The target is an AfsR/SARP family transcriptional regulator from Micromonosporaceae.

Target sequence: MTVQFRVLGPPEVVRNGRVVPLGGPKQQALLALFLLRPNRFVAAGWLVDALWDARPPASAQTTLRTYVAGLRRAVEPQRSHREPARVLRSHPRGYELRVDADAVDADGVLGG

Starting antibody Fv, with heavy and light chains each numbered sequentially: VH: EVQLVESGGGLVQPGGSLRLSCAASGYTFLDSEMNWVRQAPGKGLEWMGWIINQFNIIIYADSVKGRFTFSLDTSKSTAYLQMNSLRAEDTAVYYCARINELFGREYWGQGTLVTVSS VL: DIQMTQSPSSLSASVGDRVTITCKASQNIYDNLAWYQQKPGKAPKALIYSLSKLLSGVPYRFSGSGSGTDFTLTISSLQPEDFATYYCQQDLSGRYTFGQGTKVEIK

In silico complex, binder last:
Amino acid sequence: MTVQFRVLGPPEVVRNGRVVPLGGPKQQALLALFLLRPNRFVAAGWLVDALWDARPPASAQTTLRTYVAGLRRAVEPQRSHREPARVLRSHPRGYELRVDADAVDADGVLGG
Amino acid sequence: EVQLVESGGGLVQPGGSLRLSCAASGYTFLDSEMNWVRQAPGKGLEWMGWIINQFNIIIYADSVKGRFTFSLDTSKSTAYLQMNSLRAEDTAVYYCARINELFGREYWGQGTLVTVSS
Amino acid sequence: DIQMTQSPSSLSASVGDRVTITCKASQNIYDNLAWYQQKPGKAPKALIYSLSKLLSGVPYRFSGSGSGTDFTLTISSLQPEDFATYYCQQDLSGRYTFGQGTKVEIK
Repeated sequence: MTVQFRVLGPPEVVRNGRVVPLGGPKQQALLALFLLRPNRFVAAGWLVDALWDARPPASAQTTLRTYVAGLRRAVEPQRSHREPARVLRSHPRGYELRVDADAVDADGVLGG
Repeated sequence: EVQLVESGGGLVQPGGSLRLSCAASGYTFLDSEMNWVRQAPGKGLEWMGWIINQFNIIIYADSVKGRFTFSLDTSKSTAYLQMNSLRAEDTAVYYCARINELFGREYWGQGTLVTVSS
Repeated sequence: DIQMTQSPSSLSASVGDRVTITCKASQNIYDNLAWYQQKPGKAPKALIYSLSKLLSGVPYRFSGSGSGTDFTLTISSLQPEDFATYYCQQDLSGRYTFGQGTKVEIK
């Protein structure tokens, strides 16, 4: 399954030449935050602070998990094998978005 | 190529205000983070915060929260730093910087000096 | 905030020397470490991001290593243009913190 990211405008997930809907502004912002720090651990607390400023609602952690699940479905639409998630990984206190060099729309190097 | 140019520095009295600009060229949209970093004379680097205006994401360092405001005018490809209630310890060279880990690149402006003195 | 402590504060070395600068974080930052070079009167220049990845155009004599809380910048053969102050920076927390800097002087 080939997944691409467009990064020179609002960030988008593209599968088979089609943009995958991510939902509202905060889900789109979540993708942007992962693409700013690809291929490394991103703390859940940092994501909450960024998405809801320094005063998140009580539901922020649950809402973040929902947004991550939605993004995971967009970047890993099929569980064609029994392996753990490989593109959007979960860690005890955070997440990691794996972005291969050839999975980004290449305009000028990696952008598109 | 990407270039960043800070401007608006100068001498200001304590309690005063000043607005710095960071003009970006060679990049058509500022949806990556724009960082502000300052360096007091003879001292090390101090991160002040960052902005992605498209998603209204702004994080301030505690040292400047409440006194400084970041904004971005995408039509002019320019980030702004509004500084209020300035203090002597805000005297520094102010840099803007963009981080783009997807491209393995980071860009800095040349800096602009702000002097807060009576 | 996460504190970053560099050592040494300064060092003197000759052209051709292997130079090592260390940086210690007050908590685990995983691979969220960058290294910067700043020459007198100039803006900082990023050398390394994400622990060990060189930015475009950075000479291969620069390398980053470490894990967890202990990190090292190595210059394998010091050149005259490497006279500068070097800073580590963590970016785990979204509230970035620089080390206090290490000044490298050429003998």

All structures and binding outcomes described here are computed, and none has been measured.

Light Asp91, in CDR-L3, forms a salt bridge with target Arg40. What happens when light D91Y puts an aromatic ring in its place?

Result: Predicted binding is sharply reduced, and the model cannot place the antibody on the target with confidence. Tyrosine removes the negative charge facing Arg40 and adds bulk, either of which could be responsible. The starting antibody remains the working design.

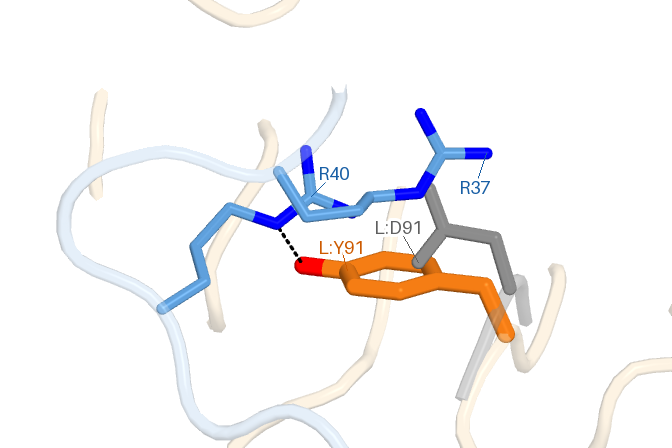
Light D91Y is shown near target Arg37 and Arg40, with the old side chain gray, the new one orange and target residues blue. Throughout, dashed lines are the polar contacts of just the one model drawn; some don't hold up in repeat predictions, and the text doesn't count them.

Heavy Trp50, in CDR-H2, rests against target Trp46. How does the smaller side chain of heavy W50V fare?

Result: The variant underperforms in silico and is set aside. Val50 has no consistent contact with the target. Heavy Ile59 now meets Trp46 and heavy Phe103 meets target Ala106, but valine probably lacks the reach and broad face that suit tryptophan to this spot.

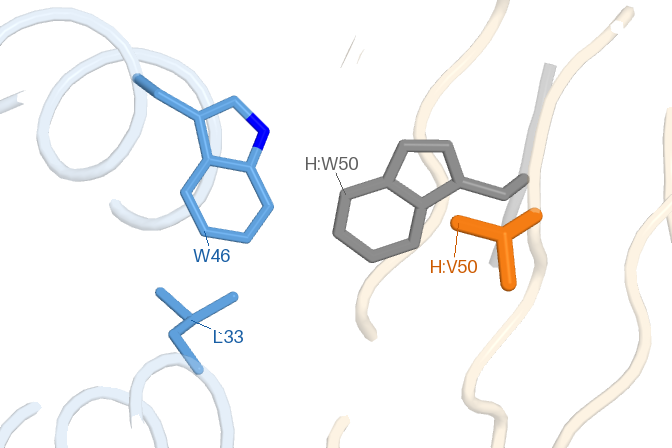
Heavy W50V is shown with target Leu33 and Trp46.

Heavy Asp31, in CDR-H1, makes no lasting contact with the target. What does a neutral, branched residue do there in heavy D31T?

Result: Predicted binding is essentially unchanged, and the edit is not kept. Thr31 hydrogen-bonds to the backbone of target Val7 and lies against Val7 and Pro11. Heavy Leu30 gains target Gly9, while heavy Leu102 loses target Pro38. The gains and the loss may offset each other.

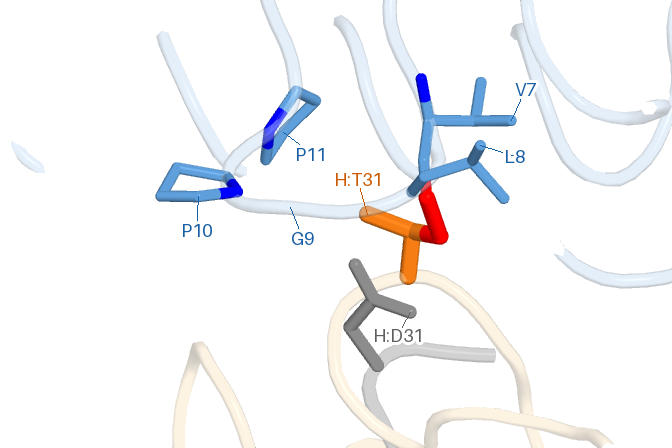
Heavy D31T is shown with target Val7 through Pro11.

Heavy Ile57, in CDR-H2, sits against Leu33 and Ala50, both in target helices. What follows when heavy I57K introduces a positive charge?

Result: The predicted effect is strongly negative, and no reliable bound arrangement emerges. These nonpolar neighbors would offer a lysine little compensation for shedding its water, which may explain the loss. Ile57 stays.

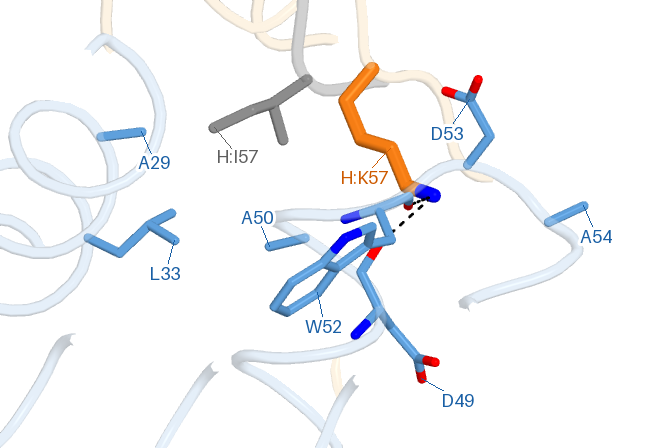
Heavy I57K is shown with target residues including Ala29, Leu33, Asp49 and Ala50.

Heavy D31E lengthens Asp31, which has no regular partner on the target, while keeping its charge. Does the extra reach matter?

Result: Predicted binding stays about level. Glu31 also finds no steady partner. Aspartate, glutamate and threonine all perform alike, suggesting a tolerant position, and the working design keeps Asp31.

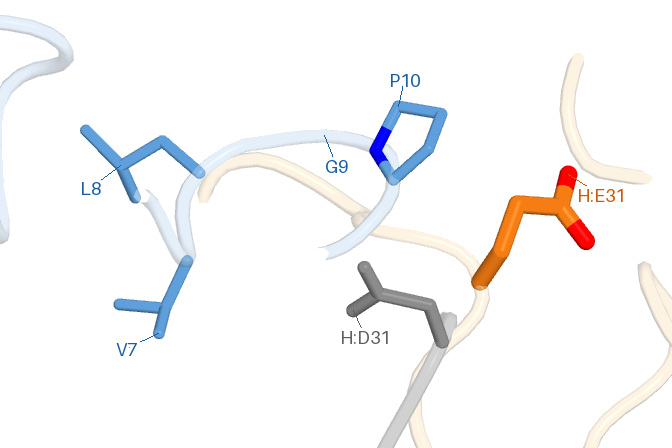
Heavy D31E is shown with target Val7 through Pro10.

Heavy Glu33, in CDR-H1, only grazes target Leu36. What comes of making it hydrophobic with heavy E33I?

Result: The variant performs much like the working design in silico and is not adopted. Ile33 settles against Leu36, and target Pro38 passes from heavy Leu102 to heavy Phe103. Heavy Arg105 gains a salt bridge with target Asp107, and light Ser50 a hydrogen bond to target Arg40. The contacts do not explain why these additions bring no benefit.

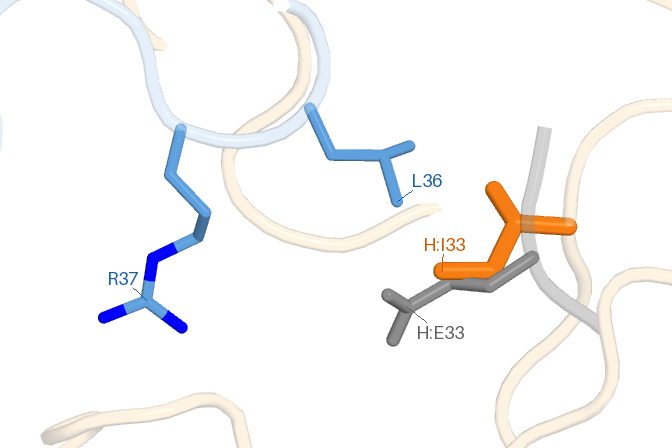
Heavy E33I is shown with target Leu36 and Arg37.

Heavy I57P replaces the isoleucine touching target Leu33 and Ala50 with another nonpolar residue. How does proline compare?

Result: The edit is predicted to impair binding severely, leaving the position of the antibody uncertain. Proline has less reach and restricts the backbone. Taken with the lysine variant, this suggests that the site needs both nonpolar character and a suitable shape, so Ile57 stays.

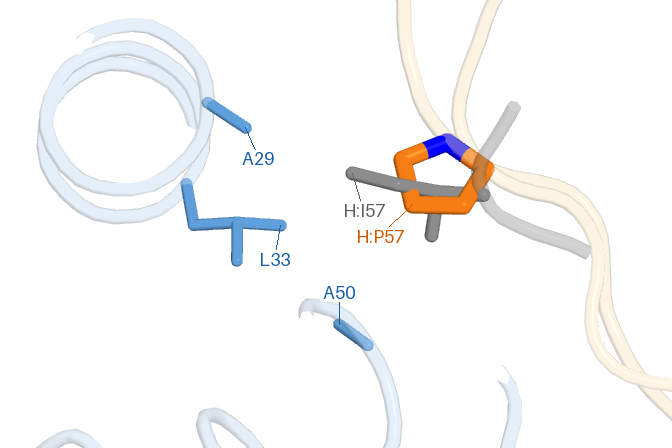
Heavy I57P is shown with target Ala29, Leu33 and Ala50.

Light Leu92, in CDR-L3, leans on target Phe41. What is the effect of removing its side chain with light L92G?

Result: The edit is predicted to improve binding and enters the working design. Gly92 only brushes target Ala43 and Trp46, while heavy Leu30 picks up target Val7. Leucine may have been too large for the loop to sit comfortably, even though its contact with Phe41 looked useful.

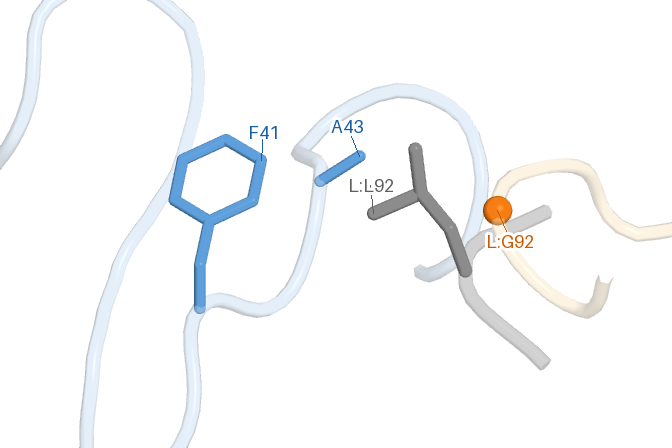
Light L92G is shown with target Phe41 and Ala43.

In this new working design, light Gly94, also in CDR-L3, makes a backbone hydrogen bond to target Asp49. What does light G94T do by adding a side chain?

Result: This variant outperforms the working design in silico, so G94T is carried forward with L92G. Thr94 nestles against target Trp46, Asp49 and Ala50, and the backbones of light Asp91 and Ser93 gain hydrogen bonds to Trp46. Light Tyr96 loses its hydrogen bond to Trp46, and heavy Ile57 loses target Ala50. A compact branched residue probably fills space that glycine left empty.

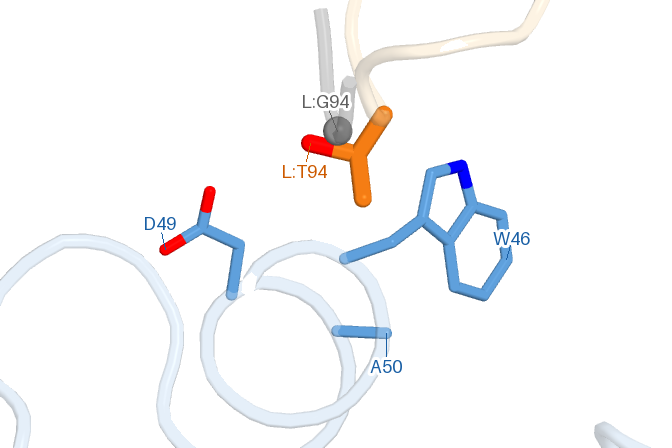
Light G94T is shown with target Trp46, Asp49 and Ala50.

Heavy Ile52, in CDR-H2, contacts target Leu36. Does it matter when heavy I52L moves the branch point of the side chain?

Result: Predicted binding is effectively the same. Leu52 keeps the contact with Leu36, so this hydrophobic surface seems to accept either shape. Ile52 is retained.

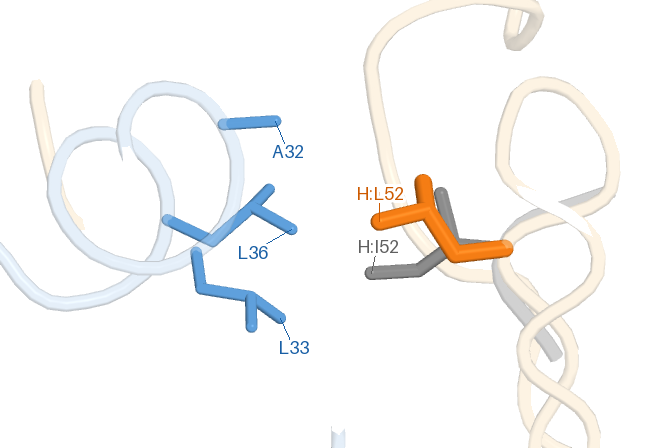
Heavy I52L is shown with target Ala32, Leu33 and Leu36.

Light Ser50, in CDR-L2, lies against target Arg40. What happens when light S50D places an acid there?

Result: The predicted effect is neutral, and the edit is left out. Asp50 keeps the contact and adds a salt bridge with Arg40, while light Tyr96 loses its hydrogen bond to target Arg37. Arg40 already pairs with light Asp91 and heavy Glu101, so another acid may have little to add.

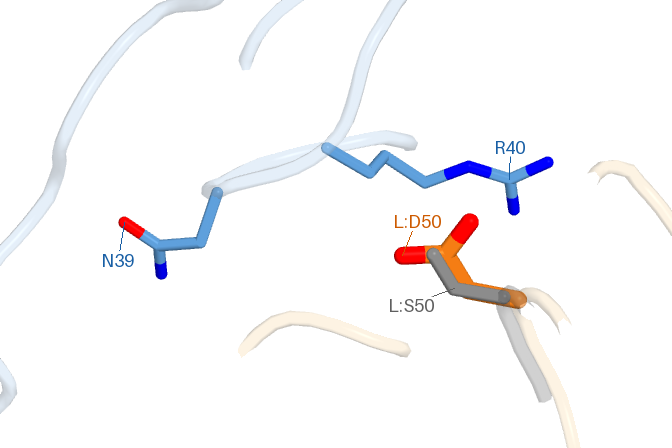
Light S50D is shown with target Asn39 and Arg40.

Light Thr94 touches target Trp46, Asp49 and Ala50. How does light T94I fare, with a larger side chain and no hydroxyl?

Result: Predicted binding holds steady, and Thr94 stays. Ile94 touches the same residues, although heavy Phe55 loses target Pro11 and the backbone of light Ser93 loses its hydrogen bond to Trp46. Occupying this space appears to matter more than having a hydroxyl.

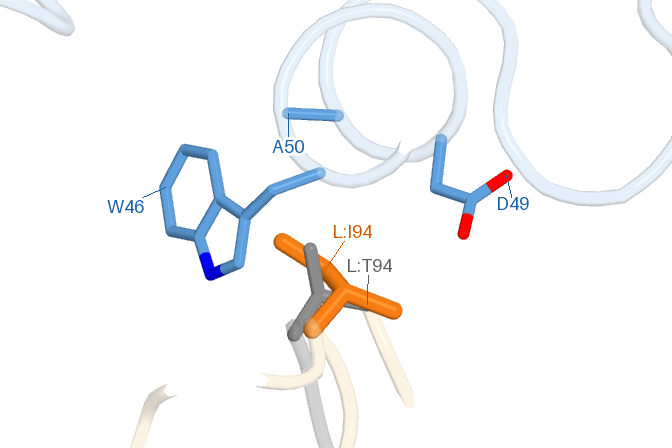
Light T94I is shown with target Trp46, Asp49 and Ala50.

Light Gly92 now makes only glancing contact with target Trp46. What if light G92V gives it a side chain again?

Result: The variant matches the working design in silico without replacing it. Val92 skims target Phe41, Ala43 and Trp46. Heavy Ile57 regains target Ala50 and light Asn32 hydrogen-bonds to the Phe41 backbone, but light Asp91 and Ser93 lose their backbone bonds to Trp46. Since valine is tolerated, the earlier gain more likely came from removing leucine than from a special property of glycine.

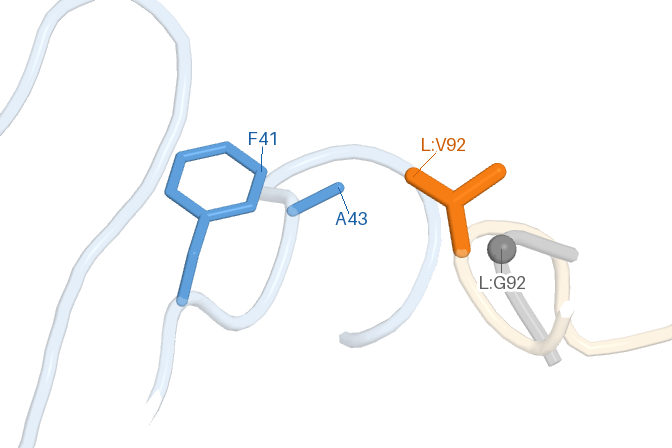
Light G92V is shown with target Phe41 and Ala43.

Heavy Glu101, in CDR-H3, forms a salt bridge with target Arg40. What changes with the shorter acid of heavy E101D?

Result: Predicted binding barely moves, and Glu101 is kept. Asp101 preserves the salt bridge, touches target Pro38 and makes a backbone-to-backbone hydrogen bond with target Leu36. Heavy Asn100 takes over from heavy Ile52 at Leu36, light Asn32 takes over from light Tyr96 at target Arg37, and heavy Leu102 loses target Val99. The retained charge pair may be why this reshuffling has so little effect.

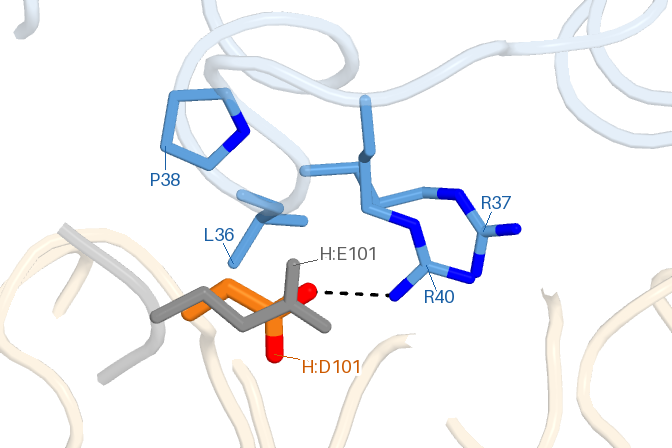
Heavy E101D is shown with target Leu36, Arg37, Pro38 and Arg40.

Light T94V swaps a hydroxyl for a methyl on the threonine beside target Trp46, Asp49 and Ala50. Does polarity count when size is nearly constant?

Result: Predicted binding is again unchanged, so Thr94 remains. Val94 keeps the same neighbors. Light Arg95 gains a salt bridge with target Asp53, and light Asn32 replaces light Tyr96 in hydrogen-bonding to target Arg37. Threonine, isoleucine and valine all branch close to the backbone, and that shared shape may be what suits the site.

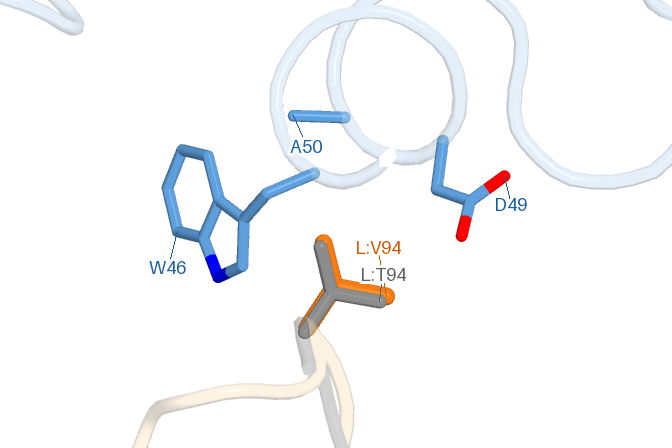
Light T94V is shown with target Trp46, Asp49 and Ala50.

Light S50G strips the side chain from the serine resting against target Arg40. How does the design respond?

Result: The predicted effect is negligible, and the edit is dropped. Gly50 is left with only faint contact with Arg40. With serine, aspartate and glycine performing alike, this side chain seems to contribute little.

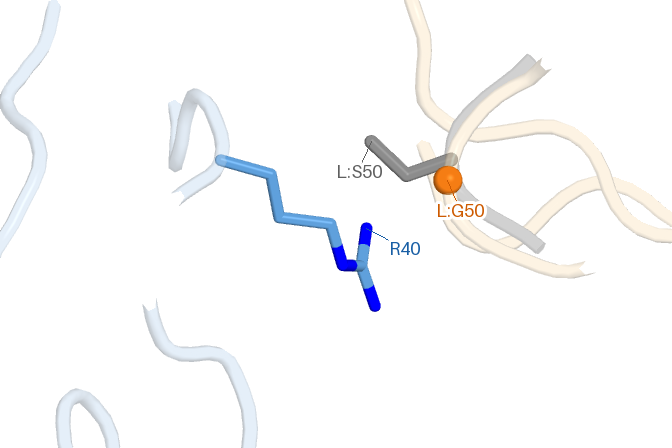
Light S50G is shown with target Arg40.

In the working design, heavy Thr28 of CDR-H1 contacts target Leu8 and Ala106. What does heavy T28S do by removing its methyl group?

Result: The variant is on a par with the working design in silico, and Thr28 stays. Ser28 gives up those contacts and merely brushes target Val7, which suggests they are peripheral.

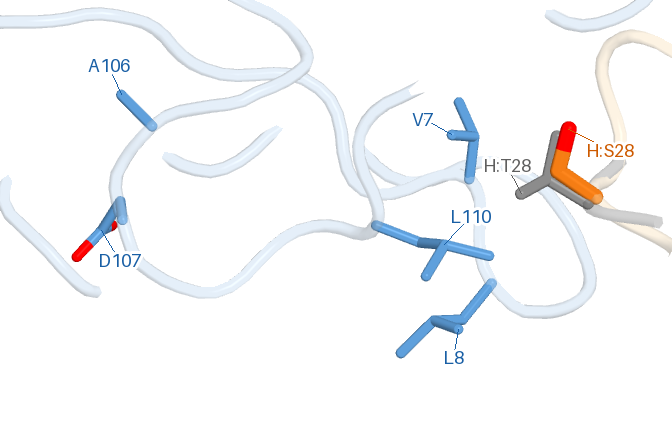
Heavy T28S is shown with target Val7, Leu8, Ala106, Asp107 and Leu110.

Heavy Ile59, in CDR-H2, makes marginal contact with target Asp49. What is the effect of a proline here, in heavy I59P?

Result: Predicted binding is about the same, and the edit is not taken up. Pro59 has no persistent target contact, while heavy Ile57 regains target Ala50. Proline is probably tolerated here, unlike at heavy position 57, because the isoleucine it replaces does little at the interface.

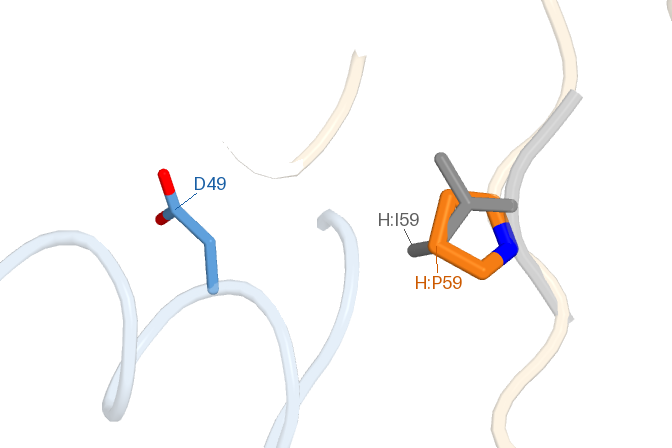
Heavy I59P is shown with target Asp49.

The best design overall carries light L92G and light G94T. It is predicted to bind far better than the starting antibody, and its interface is modelled with confidence.

Final sequence: VH: EVQLVESGGGLVQPGGSLRLSCAASGYTFLDSEMNWVRQAPGKGLEWMGWIINQFNIIIYADSVKGRFTFSLDTSKSTAYLQMNSLRAEDTAVYYCARINELFGREYWGQGTLVTVSS VL: DIQMTQSPSSLSASVGDRVTITCKASQNIYDNLAWYQQKPGKAPKALIYSLSKLLSGVPYRFSGSGSGTDFTLTISSLQPEDFATYYCQQDGSTRYTFGQGTKVEIK

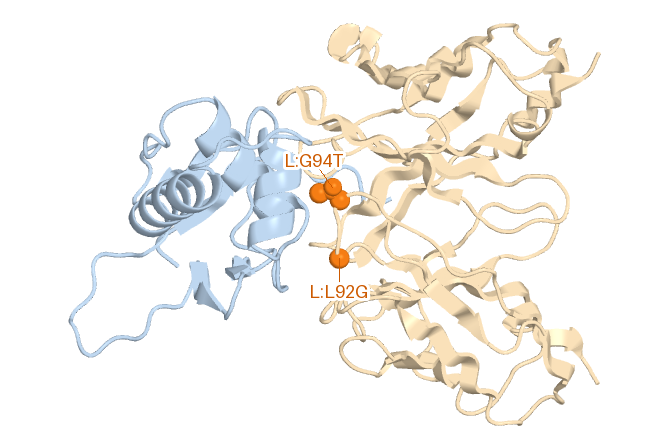
The final complex is shown with the target pale blue, the antibody pale orange and the side chains that differ from the start as orange spheres.

Against this target, the predictions favor acids facing Arg40: aspartate at light 91, and either glutamate or aspartate at heavy 101. They favor isoleucine at heavy 57 against target Leu33, and a large aromatic at heavy 50 against target Trp46. In CDR-L3, they favor a residue smaller than leucine at light 92, with threonine, valine or isoleucine at light 94 to meet target Trp46, Asp49 and Ala50.

The final model also sets heavy Phe29, Phe55 and Leu102 against largely nonpolar target surfaces, and heavy Glu33 and light Tyr96 against target Arg37. Of these, only Glu33 was edited, and it was replaceable in the starting design. Heavy 28, 31, 52 and 59 and light 50 accept the substitutions tried with no predicted gain.

The predictions argue against tyrosine at light 91, lysine or proline at heavy 57, and shrinking heavy Trp50 to valine. They also give little reason to add contacts for their own sake, since several new hydrogen bonds and salt bridges leave predicted binding where it was.